# Mutating a nanobody against the FKBP-type domain of trigger factor

The target was the FKBP-type PPIase domain of trigger factor from *Prochlorococcus marinus*.

Target sequence: SDIAILTFKGTFADDGSEIEGGSGESMEIDLEEGRMIPGFIEGIVGMKINETKTIDCQFPKDYQDEKAKGRKAKFDIQLQDLKTRELP

Starting nanobody, numbered sequentially rather than by an antibody scheme: QVQLQESGGGLVQPGGSLRLSCAASGYTSSIGLTNWVRQAPGEGREWVSGIFGVFYQEYYADSVKGRFTIARDNVKNTLYLLMDSLKSDDTAVYYCARANRQRVPKTEFDYWGQGTQVTVSS

The two are predicted to dock like this:
């Protein structure tokens, strides 16, 4: 499957604060096209539809966001659906 | 206090191209969706495109797919929209917008720029 539909909420592991912009509802995520922060894809492997899971990730030290770069994060994720992208 | 400022709009003939820019001042997260939204005269707002920082994924409304390209320069904290093959239907005020919580395409936005006018006319 190429596309996951996710609802998720991110918090920084060091202080528990909510990651601004780090939450989303029913987001379509193309599992094959984007670069992901380390740990995110590996964390959702094997999830069942409607399963919820907390995964541990780390923003790279060179990540673009000044408040996030280099920090460890926890994402609470619900996998809502998996779709296969049809080729044109 | 976050301030967003668009630029790059103008008058262009059908089939033409424009590049819009959105500069941000103050801290605004680049982790979530950073977006372009437009409003044609007498119409509601229409989400156009967004880029999601966690996944580095670009999203486009069907009406602009294949013609518009969104990009973000994270060093300059600037969002771009390259618009090609412009049509009269693309005439609108274009805003950049950001939200604390994201849902494509129906996100309610918390931060808005002032807008830049794009007019496609012969």
């Amino acid at each position: 499957s190429d596309i996951a539909i996710l609802t998720f909420k991110g918090t920084f592991a060091d202080d528990g604060s909510e990651i601004e912009g780090g939450s989303g509802e029913s987001m379509e995520i193309d599992l094959e096209e984007g670069r992901m922060i380390p740990g995110f894809i590996e964390g959702i492997v094997g999830m069942k539809i409607n399963e919820t899971k907390t995964i541990d990730c780390q923003f790279p030290k060179d990540y673009q966001d000044e408040k996030a770069k280099g920090r460890k994060a926890k994402f609470d994720i619900q996998l809502q659906d998996l779709k296969t992208r049809e080729l044109p | 206090q976050v301030q967003l400022q668009e630029s790059g709009g103008g008058l262009v003939q059908p089939g033409g191209s424009l590049r819009l820019s959105c500069a941000a001042s103050g801290y605004t997260s680049s982790i979530g969706l950073t977006n372009w939204v437009r409003q044609a005269p007498g119409e509601g707002r229409e989400w156009v495109s967004g880029i999601f920082g966690v996944f580095y994924q670009e999203y486009y409304a069907d009406s602009v797919k294949g013609r518009f390209t969104i990009a973000r320069d994270n060093v300059k904290n600037t969002l771009y929209l390259l618009m090609d093959s412009l049509k009269s239907d693309d005439t609108a005020v274009y805003y950049c917008a950001r939200a604390n919580r994201q849902r494509v395409p129906k996100t309610e936005f918390d931060y808005w720029g002032q807008g830049t006018q794009v007019t496609v006319s012969s």

All structures and binding changes described here were computed predictions, not measurements.

## Gly53→Leu and Arg101→Lys

In the starting binder, which served as the first reference, Gly53 of CDR2 hydrogen-bonded through its backbone to target Tyr63, while Arg101 of CDR3 grazed target Ser23. The variant carrying Gly53→Leu and Arg101→Lys was predicted to bind about as strongly, so the reference stood.

Leu53 kept the hydrogen bond and rested against target Gln64, and Lys101 formed a salt bridge with target Glu25. Added contacts, it seemed, did not guarantee a gain.

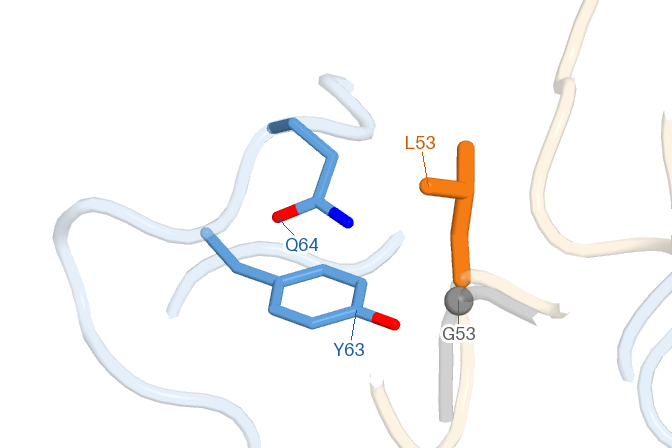
Gly53→Leu near target Tyr63 and Gln64, with the old side chain gray, the new one orange and target residues blue. In every panel, a dashed line is a polar contact in that particular model; the description keeps to bonds found in a majority of the models.

## Gly53→Trp and Tyr56→Ile

This variant combined Gly53→Trp with Tyr56→Ile, replacing a CDR2 ring that lay against target loop residues Arg35 and Tyr63. Modeling suggested that the binder lost much of its affinity, and neither mutation was kept.

The complex could not be modeled reliably. Tryptophan may have been too bulky for a site that had accepted leucine, but the two mutations were not tested separately.

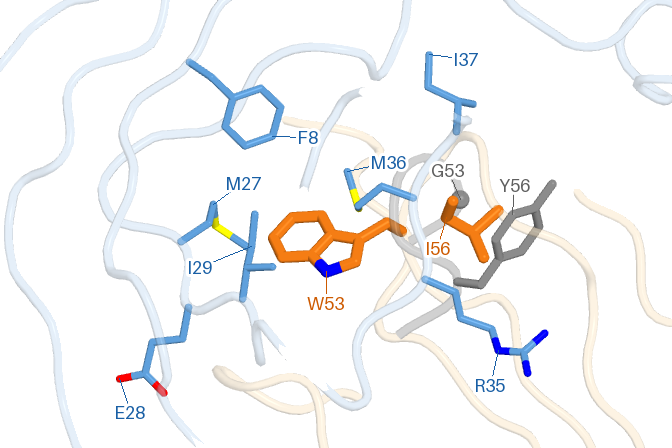
Gly53→Trp and Tyr56→Ile, with target residues including Phe8, Met27, Arg35 and Met36.

## Tyr27→Asn

Binder Tyr27, in CDR1, leaned on target Lys67. Judged against the reference, the Tyr27→Asn variant's predicted hold on the target was looser, and tyrosine stayed.

No dependable structure emerged. An aromatic ring can cover the hydrocarbon stem of a lysine, which the short, polar asparagine would probably do poorly.

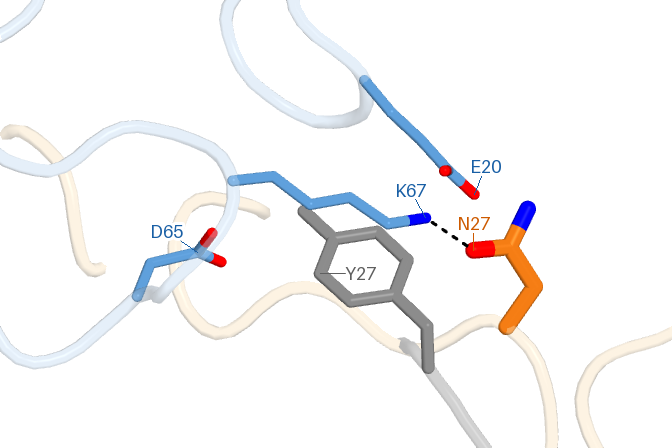
Tyr27→Asn beside target Glu20, Asp65 and Lys67.

## Gly32→Thr

Gly32 of CDR1 made only glancing contact with target Gly21. There was reason to expect that Gly32→Thr made binding weaker, so it was set aside.

The binder's placement was uncertain, and so faint a contact explained little. A β-branched side chain may have crowded the loop or restricted its backbone.

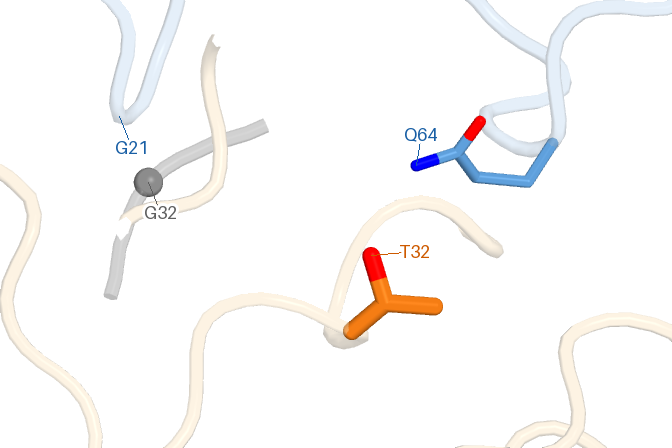
Gly32→Thr laid onto the reference pose, near target Gly21 and Gln64.

## Phe55→Arg

Phe55 of CDR2 sat in a hydrophobic pocket formed by target Phe8, Ile29, Met36 and Phe40. With Phe55→Arg, the binder was expected to bind far less avidly, and the reference was unchanged.

The prediction settled on no convincing arrangement. A likely cause was the cost of taking a charged group out of water and placing it among nonpolar side chains.

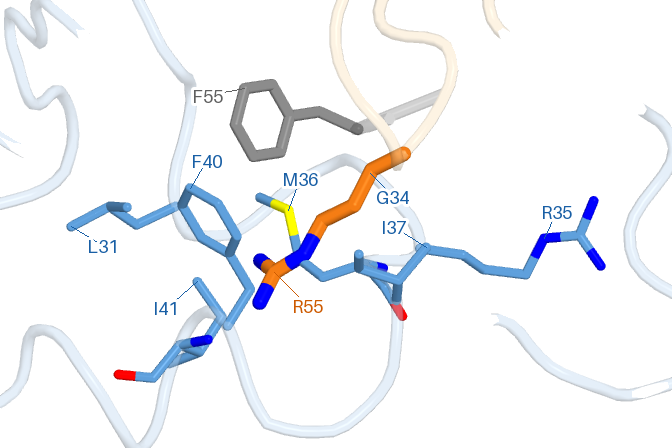
Phe55→Arg superimposed on the reference pose, with target residues including Met36, Ile37 and Phe40.

## Phe55→Met

Phe55→Met offered the same target pocket a flexible, nonpolar side chain. On this prediction, the mutation would make binding weaker, so phenylalanine remained.

Again the geometry was unresolved. The predicted loss was smaller than with arginine, suggesting that hydrophobicity helped but could not replace the broad, rigid ring.

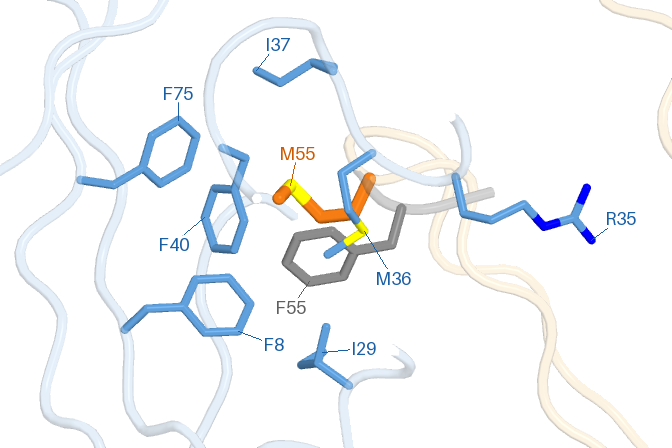
Phe55→Met among target residues including Phe8, Ile29, Met36 and Phe40.

## Leu33→Val and Arg103→Tyr

Leu33 of CDR1 had no consistent contact with the target, whereas Arg103 of CDR3 lay against target Glu25. The variant with Leu33→Val and Arg103→Tyr was predicted to bind much less strongly and was dropped.

Without a trustworthy complex, the cause remained open. Removing a positive charge beside Glu25 could have been costly, but shortening Leu33 could also have disturbed the binder's own packing.

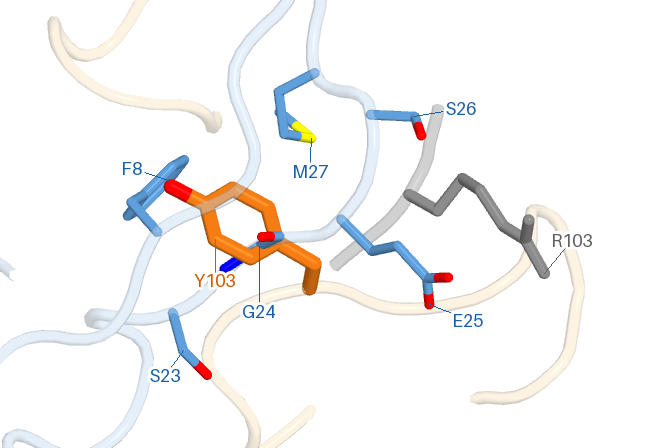
Arg103→Tyr laid onto the reference pose, beside target Phe8 and Ser23 through Met27.

## Ser29→Arg

Ser29 of CDR1 brushed target Glu20 and Asp65. Modeling suggested that, upon Ser29→Arg, the binder lost a great deal of affinity, so serine was retained.

No reliable contacts were available to explain this. Arginine might seem suited to two acidic neighbors, but perhaps its long side chain lacked room.

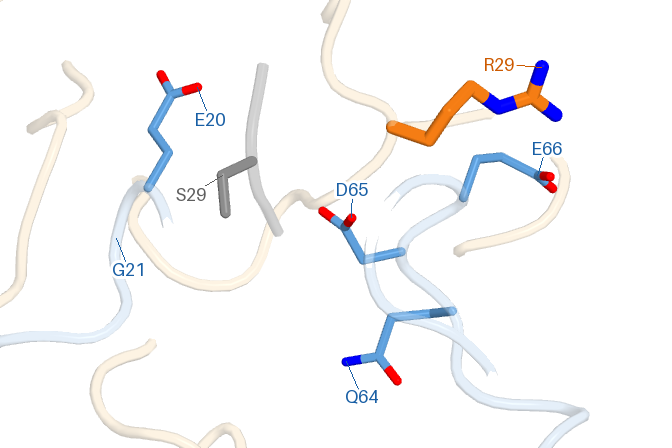
Ser29→Arg overlaid on the reference pose, with target residues including Glu20, Asp65 and Glu66.

## Gln102→Gly

Gln102 of CDR3 was hydrogen-bonded, backbone to backbone, with Glu25 on a target strand. Judged against the reference, the Gln102→Gly variant's modeled hold was firmer, and it became the new reference.

Gly102 paired with the backbones of both Ser23 and Glu25. Elsewhere, binder Ser30 gained a hydrogen bond to the target Asp65 backbone, and binder Ile31 and Arg101 met target Phe59 and Gly24, respectively. Binder Tyr56 left target Tyr63. Glycine's flexibility may have let CDR3 lie along the strand with less strain.

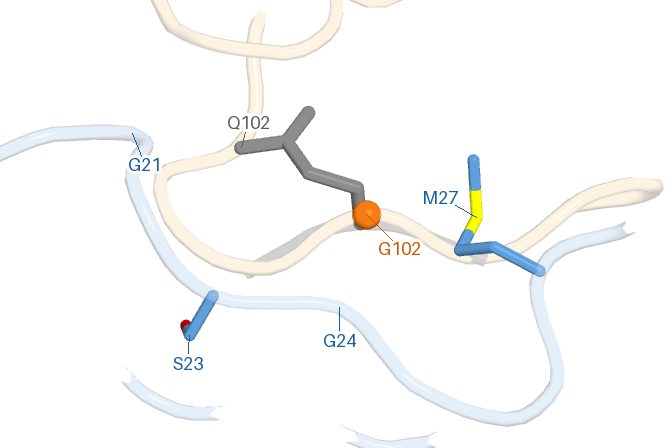
Gln102→Gly near target Gly21, Ser23, Gly24 and Met27.

## Ser30→Ala and Val54→Leu

Ser30 of CDR1 hydrogen-bonded to target Asp65, while Val54 of CDR2 only skimmed target residues such as Met36, Ile37 and Tyr63. There was reason to expect that Ser30→Ala with Val54→Leu made binding stronger, and both entered the reference.

Ala30 kept its backbone bond to Asp65 and traded the hydroxyl's bond for packing. Leu54 reached target Ile37, Phe59 and Phe75. Binder Glu58 also gained a salt bridge to target Arg35, while binder Ile31 lost touch with target Gly21. The longer leucine plausibly filled hydrophobic space beyond valine's reach, although neither mutation could be credited alone.

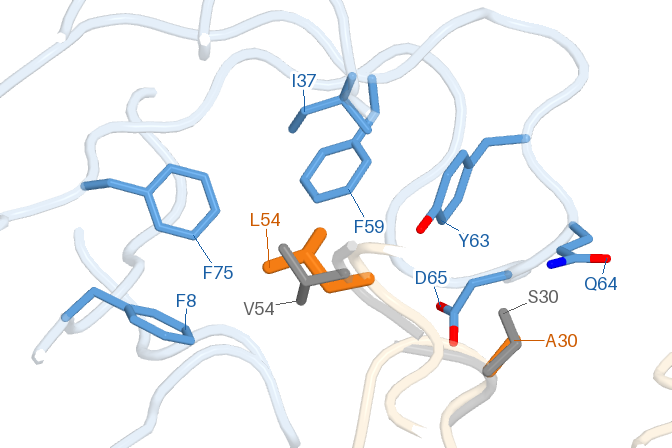
Ser30→Ala and Val54→Leu, with target residues including Ile37, Phe59, Asp65 and Phe75.

## Ile31→Phe and Glu58→Asp

Ile31 of CDR1 now nestled among target Ile19, Phe59, Tyr63 and Asp65, and Glu58 of CDR2 paired with target Arg35. With Ile31→Phe and Glu58→Asp, the binder was expected to bind less avidly. Neither was carried forward.

Phe31 added contacts with target Gly21 and Ala68, but the shorter Asp58 lost the salt bridge. Among other shifts, binder Leu54 exchanged target Phe59 for Phe8 and Gly22, and binder Tyr56 lost its backbone bond to Arg35. Either crowding by the ring or the reduced contact with Arg35 could have been responsible.

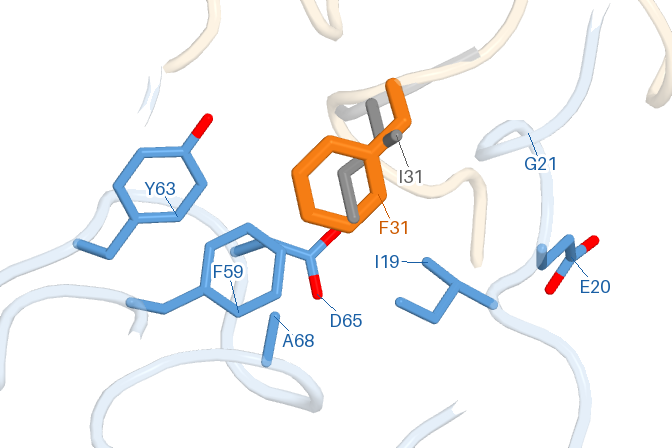
Ile31→Phe among target residues including Ile19, Phe59, Tyr63 and Ala68.

## Tyr59→Val and Arg103→Ile

Tyr59 of CDR2 covered target Met27 and Glu28 and hydrogen-bonded to the Glu28 backbone. Binder Arg103 formed a salt bridge with target Glu25. On this prediction, Tyr59→Val with Arg103→Ile would make binding far weaker, and the pair was discarded.

Val59 made no lasting contact. Ile103 had a backbone bond to target Ser23 instead of the salt bridge, and binder Gly102 lost its pairing with Ser23 and Glu25. Disruption at both places along this stretch of target probably mattered, in unknown proportions.

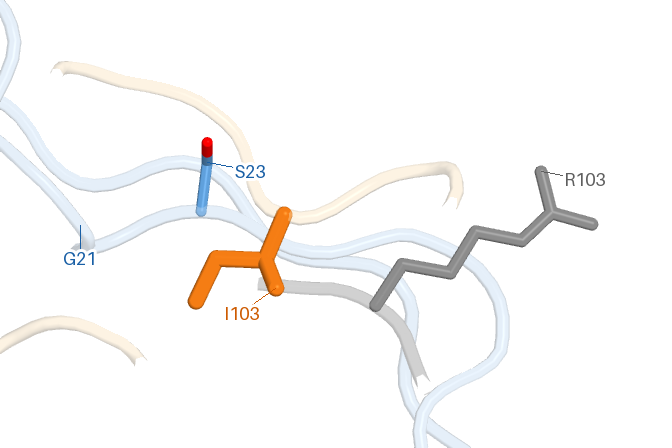
Arg103→Ile near target Gly21 and Ser23, with the reference binder laid onto the new pose.

## Gln57→Lys and Gly102→Gln

Gln57 of CDR2 lay against target Ile29 and Asp30 and hydrogen-bonded to the Asp30 backbone, while binder Gly102 paired with target Ser23 and Glu25. The variant combining Gln57→Lys with the reversion Gly102→Gln was predicted to bind less strongly and was not adopted.

Despite its complementary charge, Lys57 scarcely reached target Glu28 and Asp30, and binder Tyr56 and Glu58 lost their bonds to target Arg35. Gln102 kept the backbone pairing and touched target Met27, so that pairing did not require glycine. Losing the Gln57 amide may have hurt, although glutamine at 102 had already compared unfavorably with glycine.

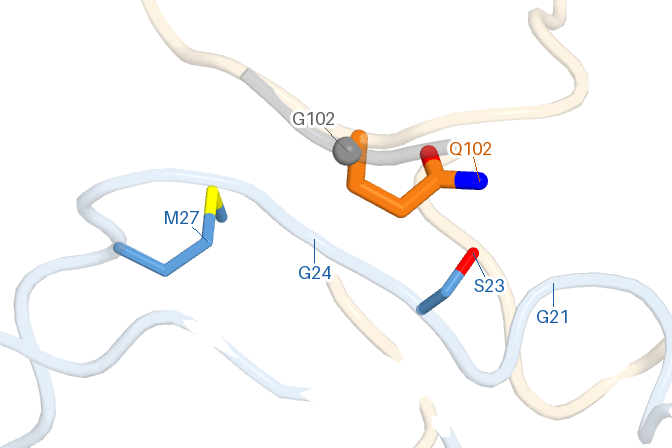
Gly102→Gln beside target Gly21, Ser23, Gly24 and Met27.

## Tyr56→Thr

In the reference, binder Tyr56 hydrogen-bonded through its backbone to target Arg35. Modeling suggested that, upon Tyr56→Thr, the binder roughly retained its affinity, and the reference stayed as it was.

Thr56 only grazed target Gly34 and Arg35. Binder Phe55 and Gln57 gained hydrogen bonds to the backbones of target Arg35 and Glu33, respectively, while binder Ser29 and Glu58 lost their links to target Asp65 and Arg35. These changes may have balanced out, and the ring appeared dispensable.

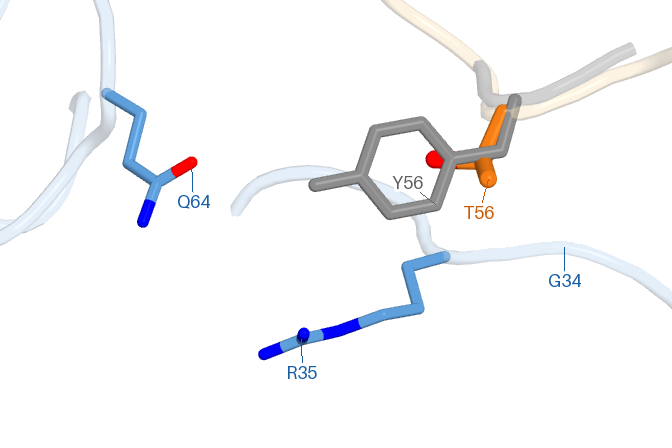
Tyr56→Thr near target Gly34, Arg35 and Gln64.

## Tyr56→Asp

Tyr56→Asp placed a negative charge at the same binder position, whose backbone had bonded to target Arg35. Judged against the reference, this variant's predicted hold was firmer, and it took over as the reference.

Asp56 formed a salt bridge with Arg35, replacing the one from binder Glu58. Binder Phe55 gained a backbone bond to Arg35, and binder Leu54 met target Phe8, although binder Ser29 and Arg103 lost bonds to target Asp65 and Glu25. Threonine had produced the same Phe55 bond without a predicted benefit, making the new charge pair the likelier explanation.

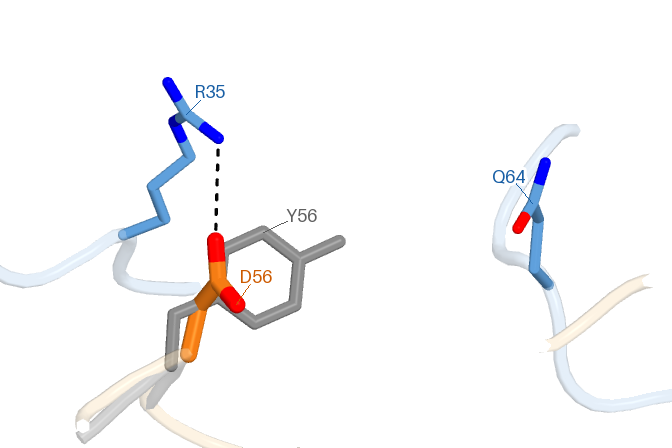
Tyr56→Asp beside target Arg35 and Gln64.

## Phe55→Ile

Binder Phe55 still occupied the pocket of target Phe8, Ile29, Met36 and Phe40. There was reason to expect that Phe55→Ile made binding weaker, so the ring was kept.

Ile55 preserved the backbone bond to target Arg35 and touched Ile29 and Met36, but no longer reached Phe8 or Phe40. As with methionine, nonpolar character alone seemed insufficient.

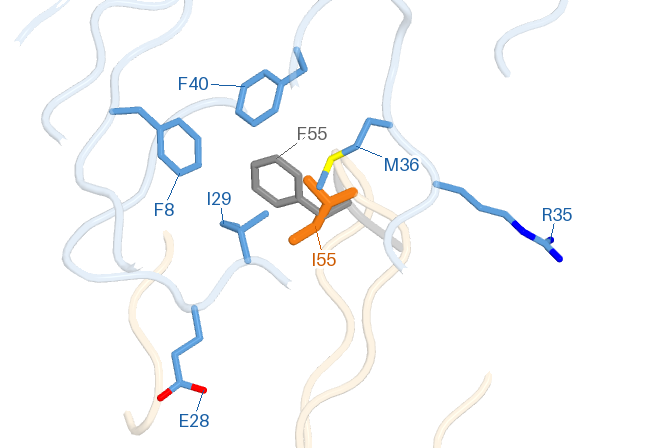
Phe55→Ile among target residues including Phe8, Ile29, Met36 and Phe40.

## The design with Ser30→Ala, Val54→Leu, Tyr56→Asp and Gln102→Gly

The best design of the series carried these four mutations. Its interface was modeled with confidence, and it was predicted to bind far more strongly than the starting nanobody.

Final sequence: QVQLQESGGGLVQPGGSLRLSCAASGYTSAIGLTNWVRQAPGEGREWVSGIFGLFDQEYYADSVKGRFTIARDNVKNTLYLLMDSLKSDDTAVYYCARANRGRVPKTEFDYWGQGTQVTVSS

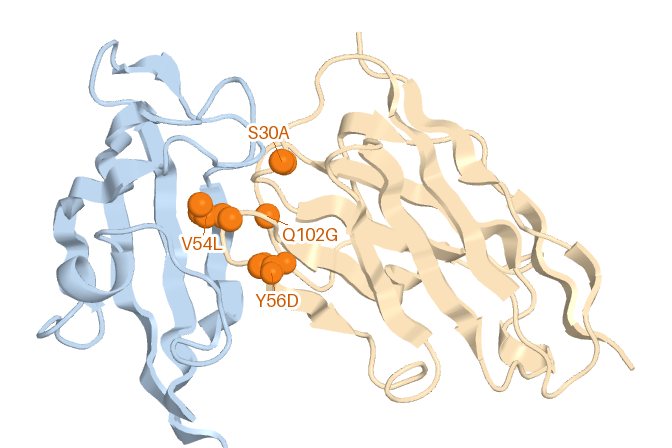
The whole final complex, with the target pale blue, the binder pale orange and side chains that differ from the start as orange spheres.

The predictions favored a hydrophobic center built on CDR2. Binder Phe55 filled the pocket of target Phe8, Ile29, Met36 and Phe40, while binder Leu54, introduced together with Ala30, reached target Phe8, Phe59 and Phe75. Binder Phe52 and Ile31 extended the nonpolar contact.

Around that center, they favored aspartate at binder position 56 facing target Arg35, glycine at 102 along the target's Ser23–Glu25 strand, and tyrosine at 27 against target Lys67. Binder Gln57 and Tyr59 supplied hydrogen bonds to the target backbone. They and Arg103 appeared worth preserving, although each was changed only alongside another mutation.

The predictions argued against replacing the ring at binder position 55 with a charged or nonaromatic side chain, and against arginine at 29 or threonine at 32. A nearby opposite charge was not enough to justify a charged residue, which apparently also needed the room and geometry to meet its partner.